Designing a minibinder against a bacterial CHRD domain

A phenylalanine on a strand near the target's N terminus is the most distinctive residue of this site, with side chains from two binder helices and a loop gathered around it. The target is a bacterial CHRD domain-containing protein, and the binder is a helical miniprotein of 82 residues. All structures and binding changes described here are computational predictions, not experimental observations.

Target sequence: MAFKVHQIQSYNYSFDARVGGPGRLQLWGQGPTTIPVANVTFVEDTSPVPEPILSSDLNSATVSFKQGALPGLIDMLRNAHQVRVTINDQSPGFVFIHTEQESAGKENS

Starting binder: SIEKYESGFARALMKMKPEDILDFFLSAVEKGYSWHARQGFIAILLLKERKGTKEILEAEKKIRKAIFAKKKLKEYISDILN

The two are predicted to dock like this:
Amino acid sequence: MAFKVHQIQSYNYSFDARVGGPGRLQLWGQGPTTIPVANVTFVEDTSPVPEPILSSDLNSATVSFKQGALPGLIDMLRNAHQVRVTINDQSPGFVFIHTEQESAGKENS
Amino acid sequence: SIEKYESGFARALMKMKPEDILDFFLSAVEKGYSWHARQGFIAILLLKERKGTKEILEAEKKIRKAIFAKKKLKEYISDILN
């Protein structure tokens, strides 16, 4: 049972031109640089949110949010000093995209 | 009175079994993630306020023991140690 914390360095998002539907958001950490830490998908606000899919090494995850969350996620990515992704495989597993306000203990290892 | 410290992260941890919250806490301490350890403790304290089961009380006891063994962690979370 484990978790990993990833510092997000960049992101990109795009919209699916075929249907004009929910966008796709990718969050990138320090490495490996060839895969994103989080592949963020969006579902209609009335739809249930699927469970996250975690890689076995906890270096990547596919996570879904309701479409209404997209503006808040982008605002956080554009304006927060540091954005992190915690990937936890303990039952029930979760992926959390968050900031941290306190830094009294060193966590960057 | 721990309710004012409730976060979305702590609520996610509260869905886990108390023994798994304890494991998350101990792993966070080992890795030097004080903020994450703090969230694990908050989650246990919130669960204790709602329902103080044997498993929750045992997890709290072990968490407190680990906190007191590590001075910097104890200082970091001193505001919620009451």

At the start, binder F24, A28, Y33 and H36 surround that phenylalanine, target F3. On helix 1, binder F9, A12 and L13 cover a second aromatic patch around target F94, while binder W35, on helix 3, lies against target H98 and E100. Each candidate carries substitutions in the binder and is compared with the baseline it comes from, the best design so far.

1. G8P/S27Q is predicted to stabilize the complex. In helix 1, proline rests on target F96, which glycine only grazed, and binder A12 now reaches that ring too. In helix 2, the longer glutamine lies against target F3 and hydrogen-bonds to the backbone of target M1, where serine had only a faint contact with F3. Either substitution could supply the gain, and both enter the baseline.

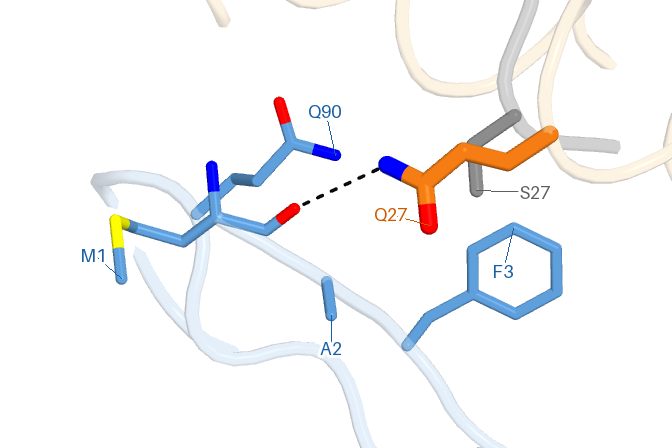
S27Q near target M1, A2, F3 and Q90, with the old side chain gray, the new one orange and target residues blue. In every panel, a dashed line is a polar contact in that particular model; a bond that most other predictions lack is treated as absent in the text.

2. D20Y/Q27Y/K31F/H36Y underperforms badly in silico. The baseline has hydrogen bonds from binder Q27 and K31 to the target's N-terminal backbone, and from binder H36 to target T86. The candidate cannot be placed reliably, so its own contacts are unknown. Large rings may disrupt those bonds or crowd the site.

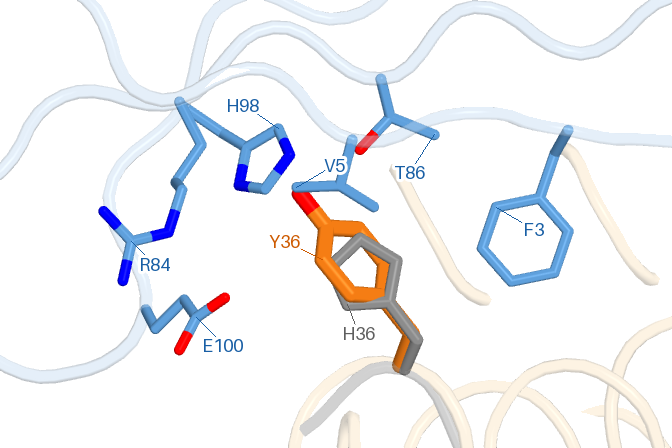
H36Y laid onto the baseline pose, among target F3, V5, T86 and H98.

3. With F9M/F24M/Q27S/H36I, computed binding goes down sharply. The substitutions remove the binder rings that meet target F94 and F96 (F9) and target F3 (F24), and isoleucine cannot make histidine's hydrogen bond to target T86. No dependable pose emerges, but losing flat packing surfaces at both patches is a plausible cause.

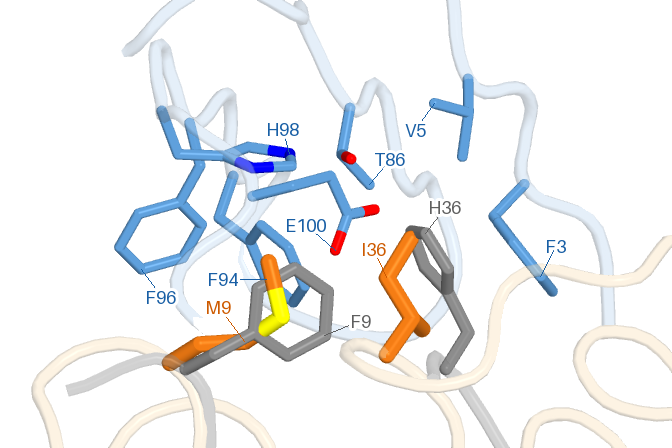
F9M/H36I with target F3, V5, T86, F94, F96 and H98.

4. P8D/Q27W/K31L/Y76W is predicted to be strongly deleterious. Aspartate puts a charge where proline lay on target F96, and hydrophobic side chains replace the helix 2 residues that bond to the target backbone. Binder Y76, in helix 5, only brushed target Q101. With the binding geometry unresolved, no single substitution can be blamed.

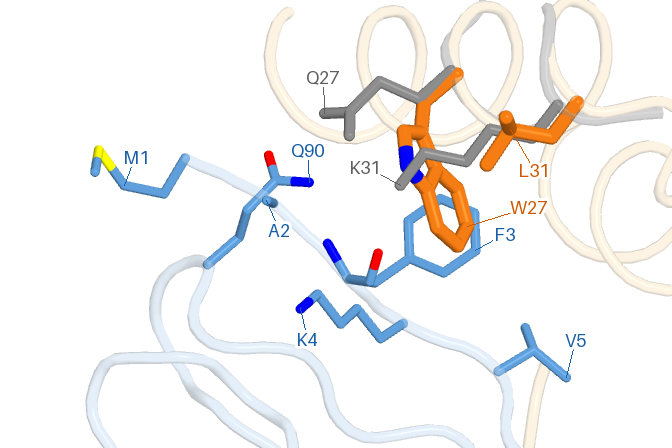
Q27W/K31L overlaid on the baseline pose, beside target M1, A2, F3 and K4.

5. F9W/K15Q/K31Y/Y33F is predicted to destabilize the complex greatly. Binder F9 fits among target T86, F94, F96 and H98, where tryptophan may be too bulky. The candidate also alters binder K15, which leans on target P92, and removes the amine of binder K31 and the hydroxyl of binder Y33. Its placement is too uncertain to separate these effects.

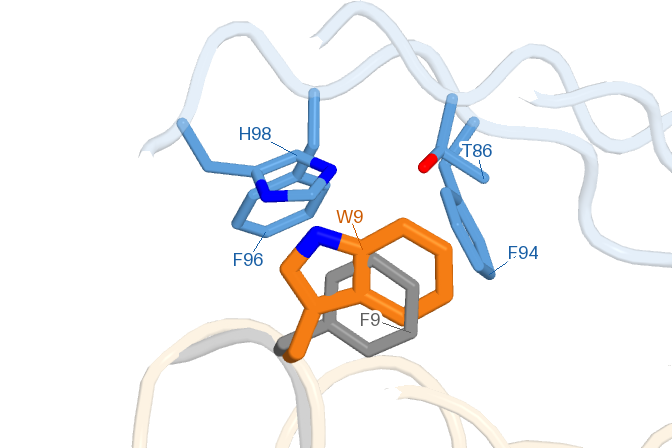
F9W set on the baseline pose, with target T86, F94, F96 and H98.

6. D23N is predicted to be neutral. The helix 2 aspartate skims target M1 and Q90, and the similarly sized asparagine skims only Q90. Charge seems to matter little at such a loose contact, and the baseline keeps aspartate.

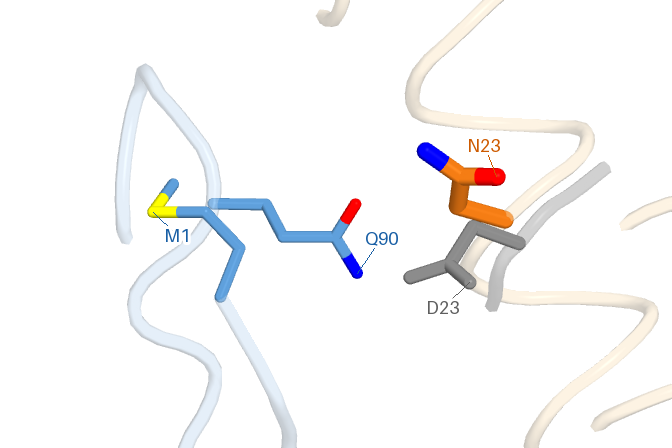
D23N beside target M1 and Q90.

7. W35K lowers computed binding. The helix 3 tryptophan covers target H98 and E100 and hydrogen-bonds to the E100 backbone. Lysine forms a salt bridge with target E100 and reaches Q101, but gives up H98 and the backbone bond. Binder F9 also loses target H98, and binder A12 loses target F96. A new ion pair apparently cannot replace a broad ring that may help seat the neighboring helix.

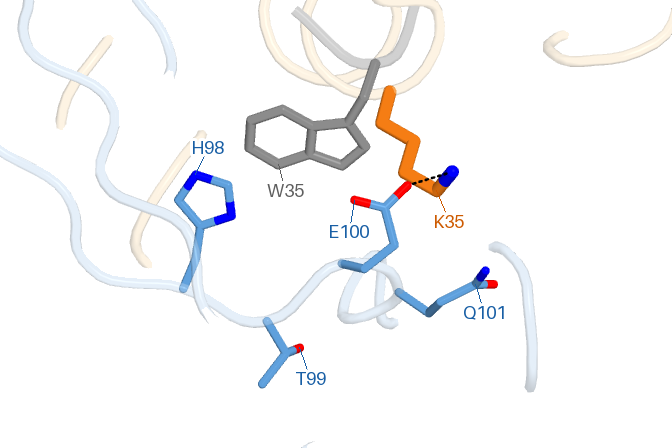
W35K with target H98, T99, E100 and Q101.

8. D20F/D23N/I63A/K72E outperforms the baseline in silico. Binder F20 lies against Q90 and S91 in a target loop that aspartate hardly reached, and binder N23 now packs and hydrogen-bonds with Q90. Binder positions 63 and 72, in helices 4 and 5, make no lasting target contact before or after. Since D23N alone is neutral, the new ring may be what brings this end of helix 2 into play, although no candidate isolates it. All four substitutions are carried forward.

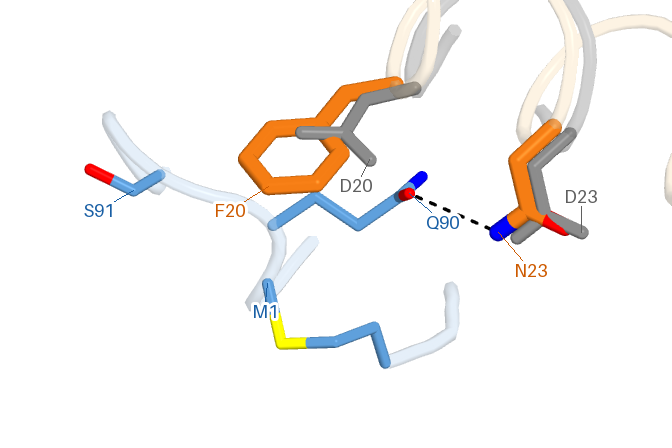
D20F/D23N near target M1, Q90 and S91.

9. For F9L/A28L, computed binding falls steeply. Leucine offers less flat surface than phenylalanine to the patch around target F94, yet needs more room than alanine against target F3. The model settles on no clear pose. Both positions stay hydrophobic, which suggests that shape matters at one or both.

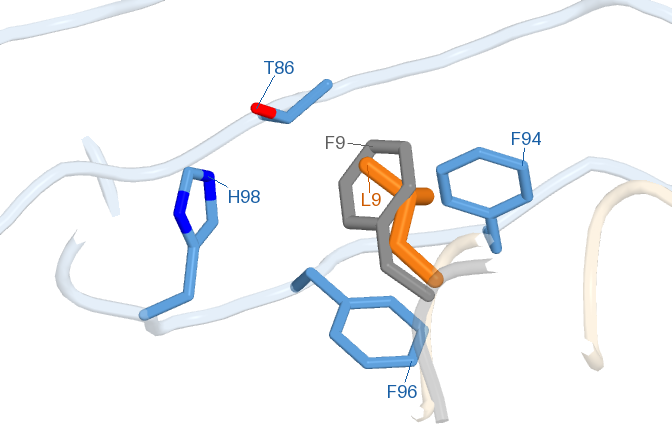
F9L laid onto the baseline pose, facing target T86, F94, F96 and H98.

10. P8M/F9T/K15R/F24L is predicted to be highly deleterious. Three substitutions reshape the face of helix 1 that meets target P92, F94 and F96, and the fourth removes the ring touching target F3 and N88. There is no trustworthy structure to inspect, but a small, polar threonine seems a poor substitute for binder F9.

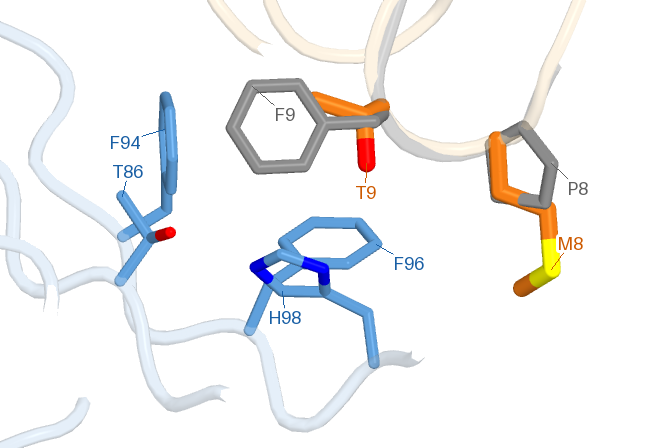
F9T/P8M overlaid on the baseline pose, with target T86, F94, F96 and H98.

11. F20N/N23D/K31E/Y33E underperforms by a wide margin in silico. The binder loses the rings lying on target Q90 and S91 (F20) and on target F3 and V5 (Y33), and it gains three acidic side chains. Lost packing or added charge could be responsible, and the candidate's uncertain placement leaves the question open.

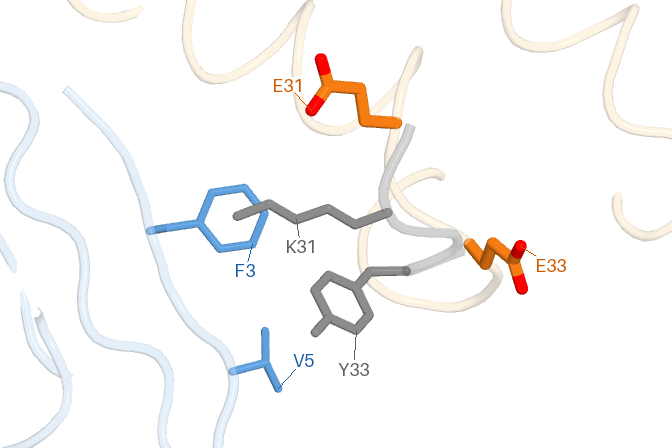
Y33E/K31E set on the baseline pose, next to target F3 and V5.

12. P8K/F20L/F24Y/Y33H is predicted to destabilize the complex severely. Each substitution alters a packing residue: binder P8 on target F96, binder F20 on the target's Q90 loop, and binder F24 and Y33 on target F3. The new contacts cannot be assigned, though more polar groups may be costly beside these hydrophobic rings.

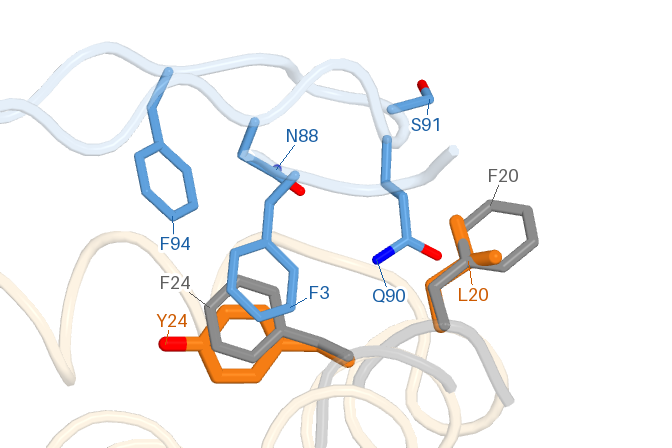
F24Y/F20L with target F3, N88, Q90, S91 and F94.

13. Computed binding drops far below the baseline with F9M/N23T/F24L/Q27F. Binder positions 9 and 24 again lose their rings. Phenylalanine cannot reproduce glutamine's hydrogen bond to the target M1 backbone, and threonine may be too short to reach target Q90. These are inferences from the baseline, since the candidate has no well-defined binding mode.

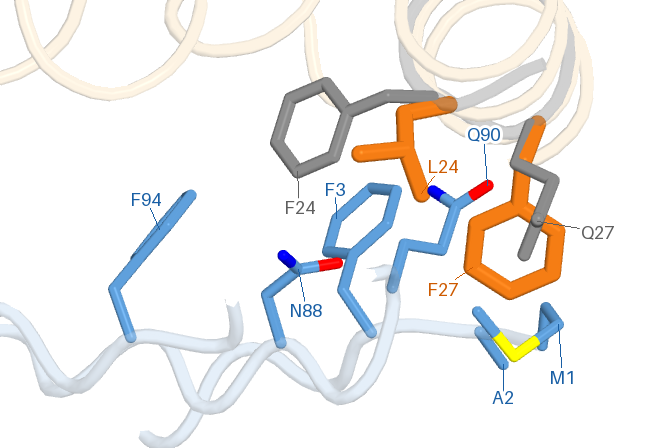
Q27F/F24L laid onto the baseline pose, near target M1, A2, F3, N88 and Q90.

14. A12P/A28Y is predicted to be very deleterious. Both alanines sit directly against target rings, binder A12 on F94 and F96 and binder A28 on F3. Proline lacks a backbone NH and may distort helix 1 here, even though it is accepted at binder position 8, nearer the start of the chain. Tyrosine may simply not fit. No reliable pose is available to test either idea.

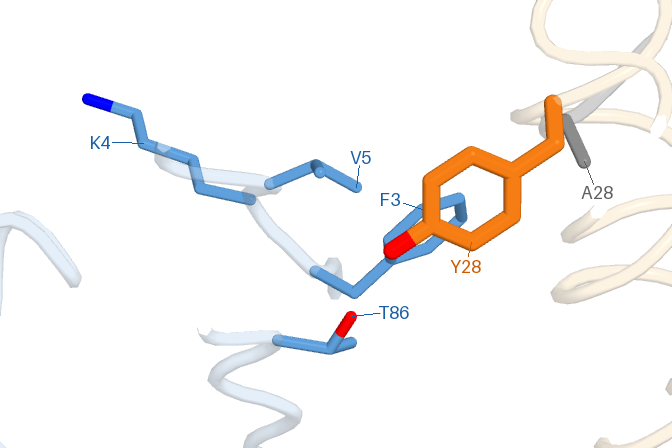
A28Y overlaid on the baseline pose, with target F3, K4, V5 and T86.

15. F24T sends computed binding sharply down. The helix 2 phenylalanine contacts target F3 and N88. Threonine still touches F3 and adds a hydrogen bond to target Q90, but loses N88. This single substitution suggests that the space filled by the ring is worth much more than an extra polar contact.

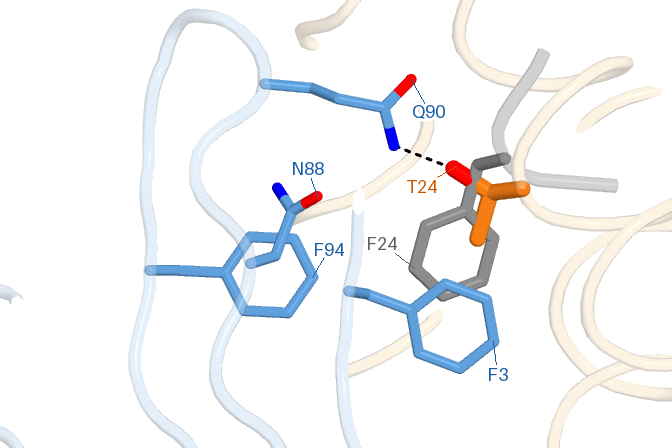
F24T among target F3, N88, Q90 and F94.

16. F24Y underperforms heavily in silico. Tyrosine adds only a hydroxyl to the ring that meets target F3 and N88, yet the binder can no longer be placed with confidence. The hydroxyl may lack room or a hydrogen-bond partner. Together with candidate 15, this points to a snug, nonpolar fit, and it could suffice to explain candidate 12.

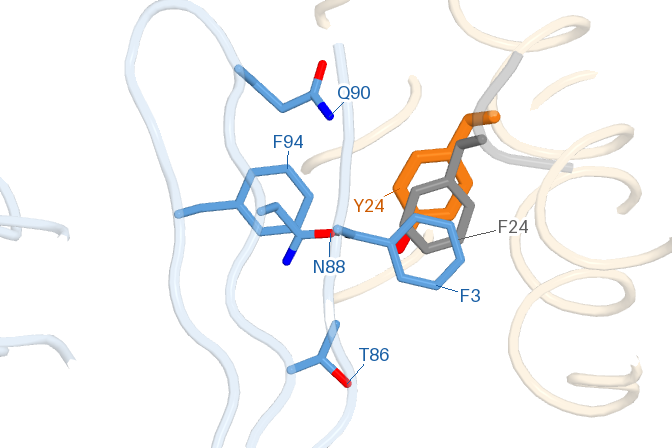
F24Y with target F3, T86, N88, Q90 and F94.

17. Y33N is predicted to destabilize the complex strongly. From the loop between helices 2 and 3, tyrosine covers target F3 and V5. The short, polar asparagine probably leaves that hydrophobic surface exposed, although no firm pose confirms it. The earlier candidates with phenylalanine, glutamate or histidine here also fare poorly, but each carries other substitutions.

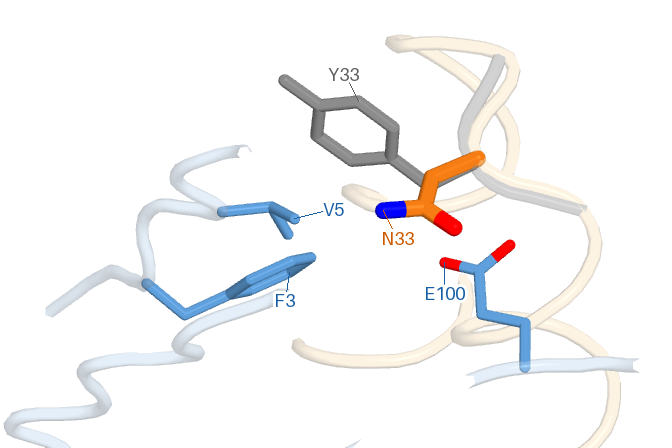
Y33N set on the baseline pose, beside target F3, V5 and E100.

18. K31E is predicted to be beneficial. Lysine, at the end of helix 2, hydrogen-bonds to the backbone of target F3, whereas glutamate only grazes target M1. Binder Q27 meanwhile moves its hydrogen bond from the M1 backbone to that of F3. This rearrangement may seat the helix better, though the contacts alone do not fully explain the gain. The loss in candidate 11 therefore probably involves its other substitutions. K31E joins the baseline.

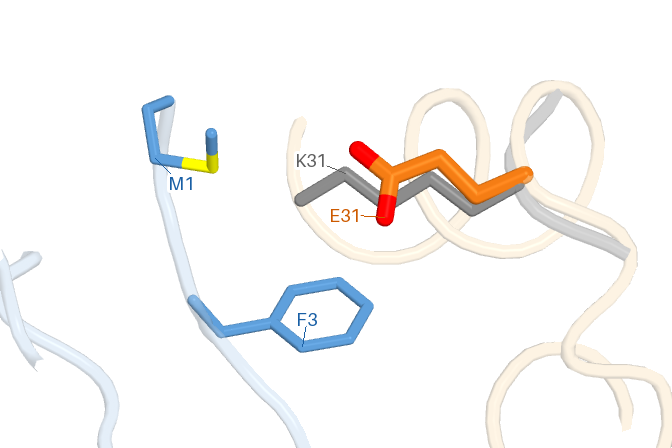
K31E near target M1 and F3.

The best design overall is candidate 18, which carries G8P/D20F/D23N/S27Q/K31E/I63A/K72E. It far outperforms the starting binder in silico, and its interface is predicted with confidence.

Final binder: SIEKYESPFARALMKMKPEFILNFFLQAVEEGYSWHARQGFIAILLLKERKGTKEILEAEKKARKAIFAKKELKEYISDILN

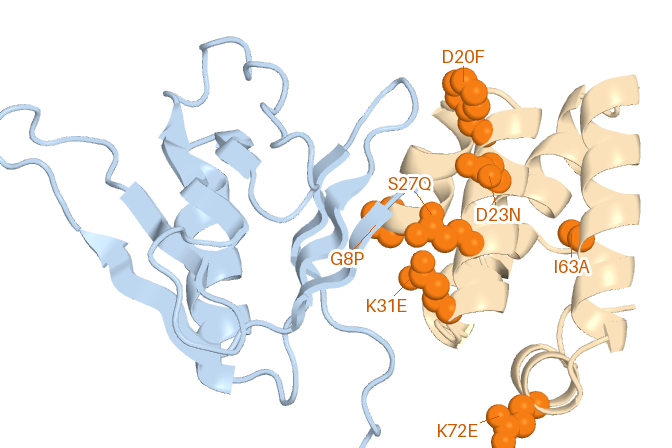
The whole final complex, with the target pale blue, the binder pale orange and side chains that differ from the start as orange spheres.

The predictions favor a binder that encloses target F3 and V5 with closely fitted rings. The firmest evidence is for phenylalanine at binder position 24 and tyrosine at 33, along with tryptophan at 35 over target H98 and E100, since single substitutions at each lower computed binding. Binder F9 on the target's F94 and F96 patch, binder H36 bonded to target T86, and the small binder alanines at 12 and 28 also appear worth keeping, although they are varied only in combinations.

Around this core, the predictions favor binder P8 against target F96, binder F20 and N23 on the target's Q90 loop, and binder Q27 bonded to the backbone of target A2 and F3, with glutamate rather than lysine at binder position 31. Of these gains, only K31E is shown on its own. The predictions argue against shrinking the core rings or making them more polar, and against trading their packing for a hydrogen bond or salt bridge. More tentatively, they disfavor bulky residues at binder positions 27 and 28 and proline at 12.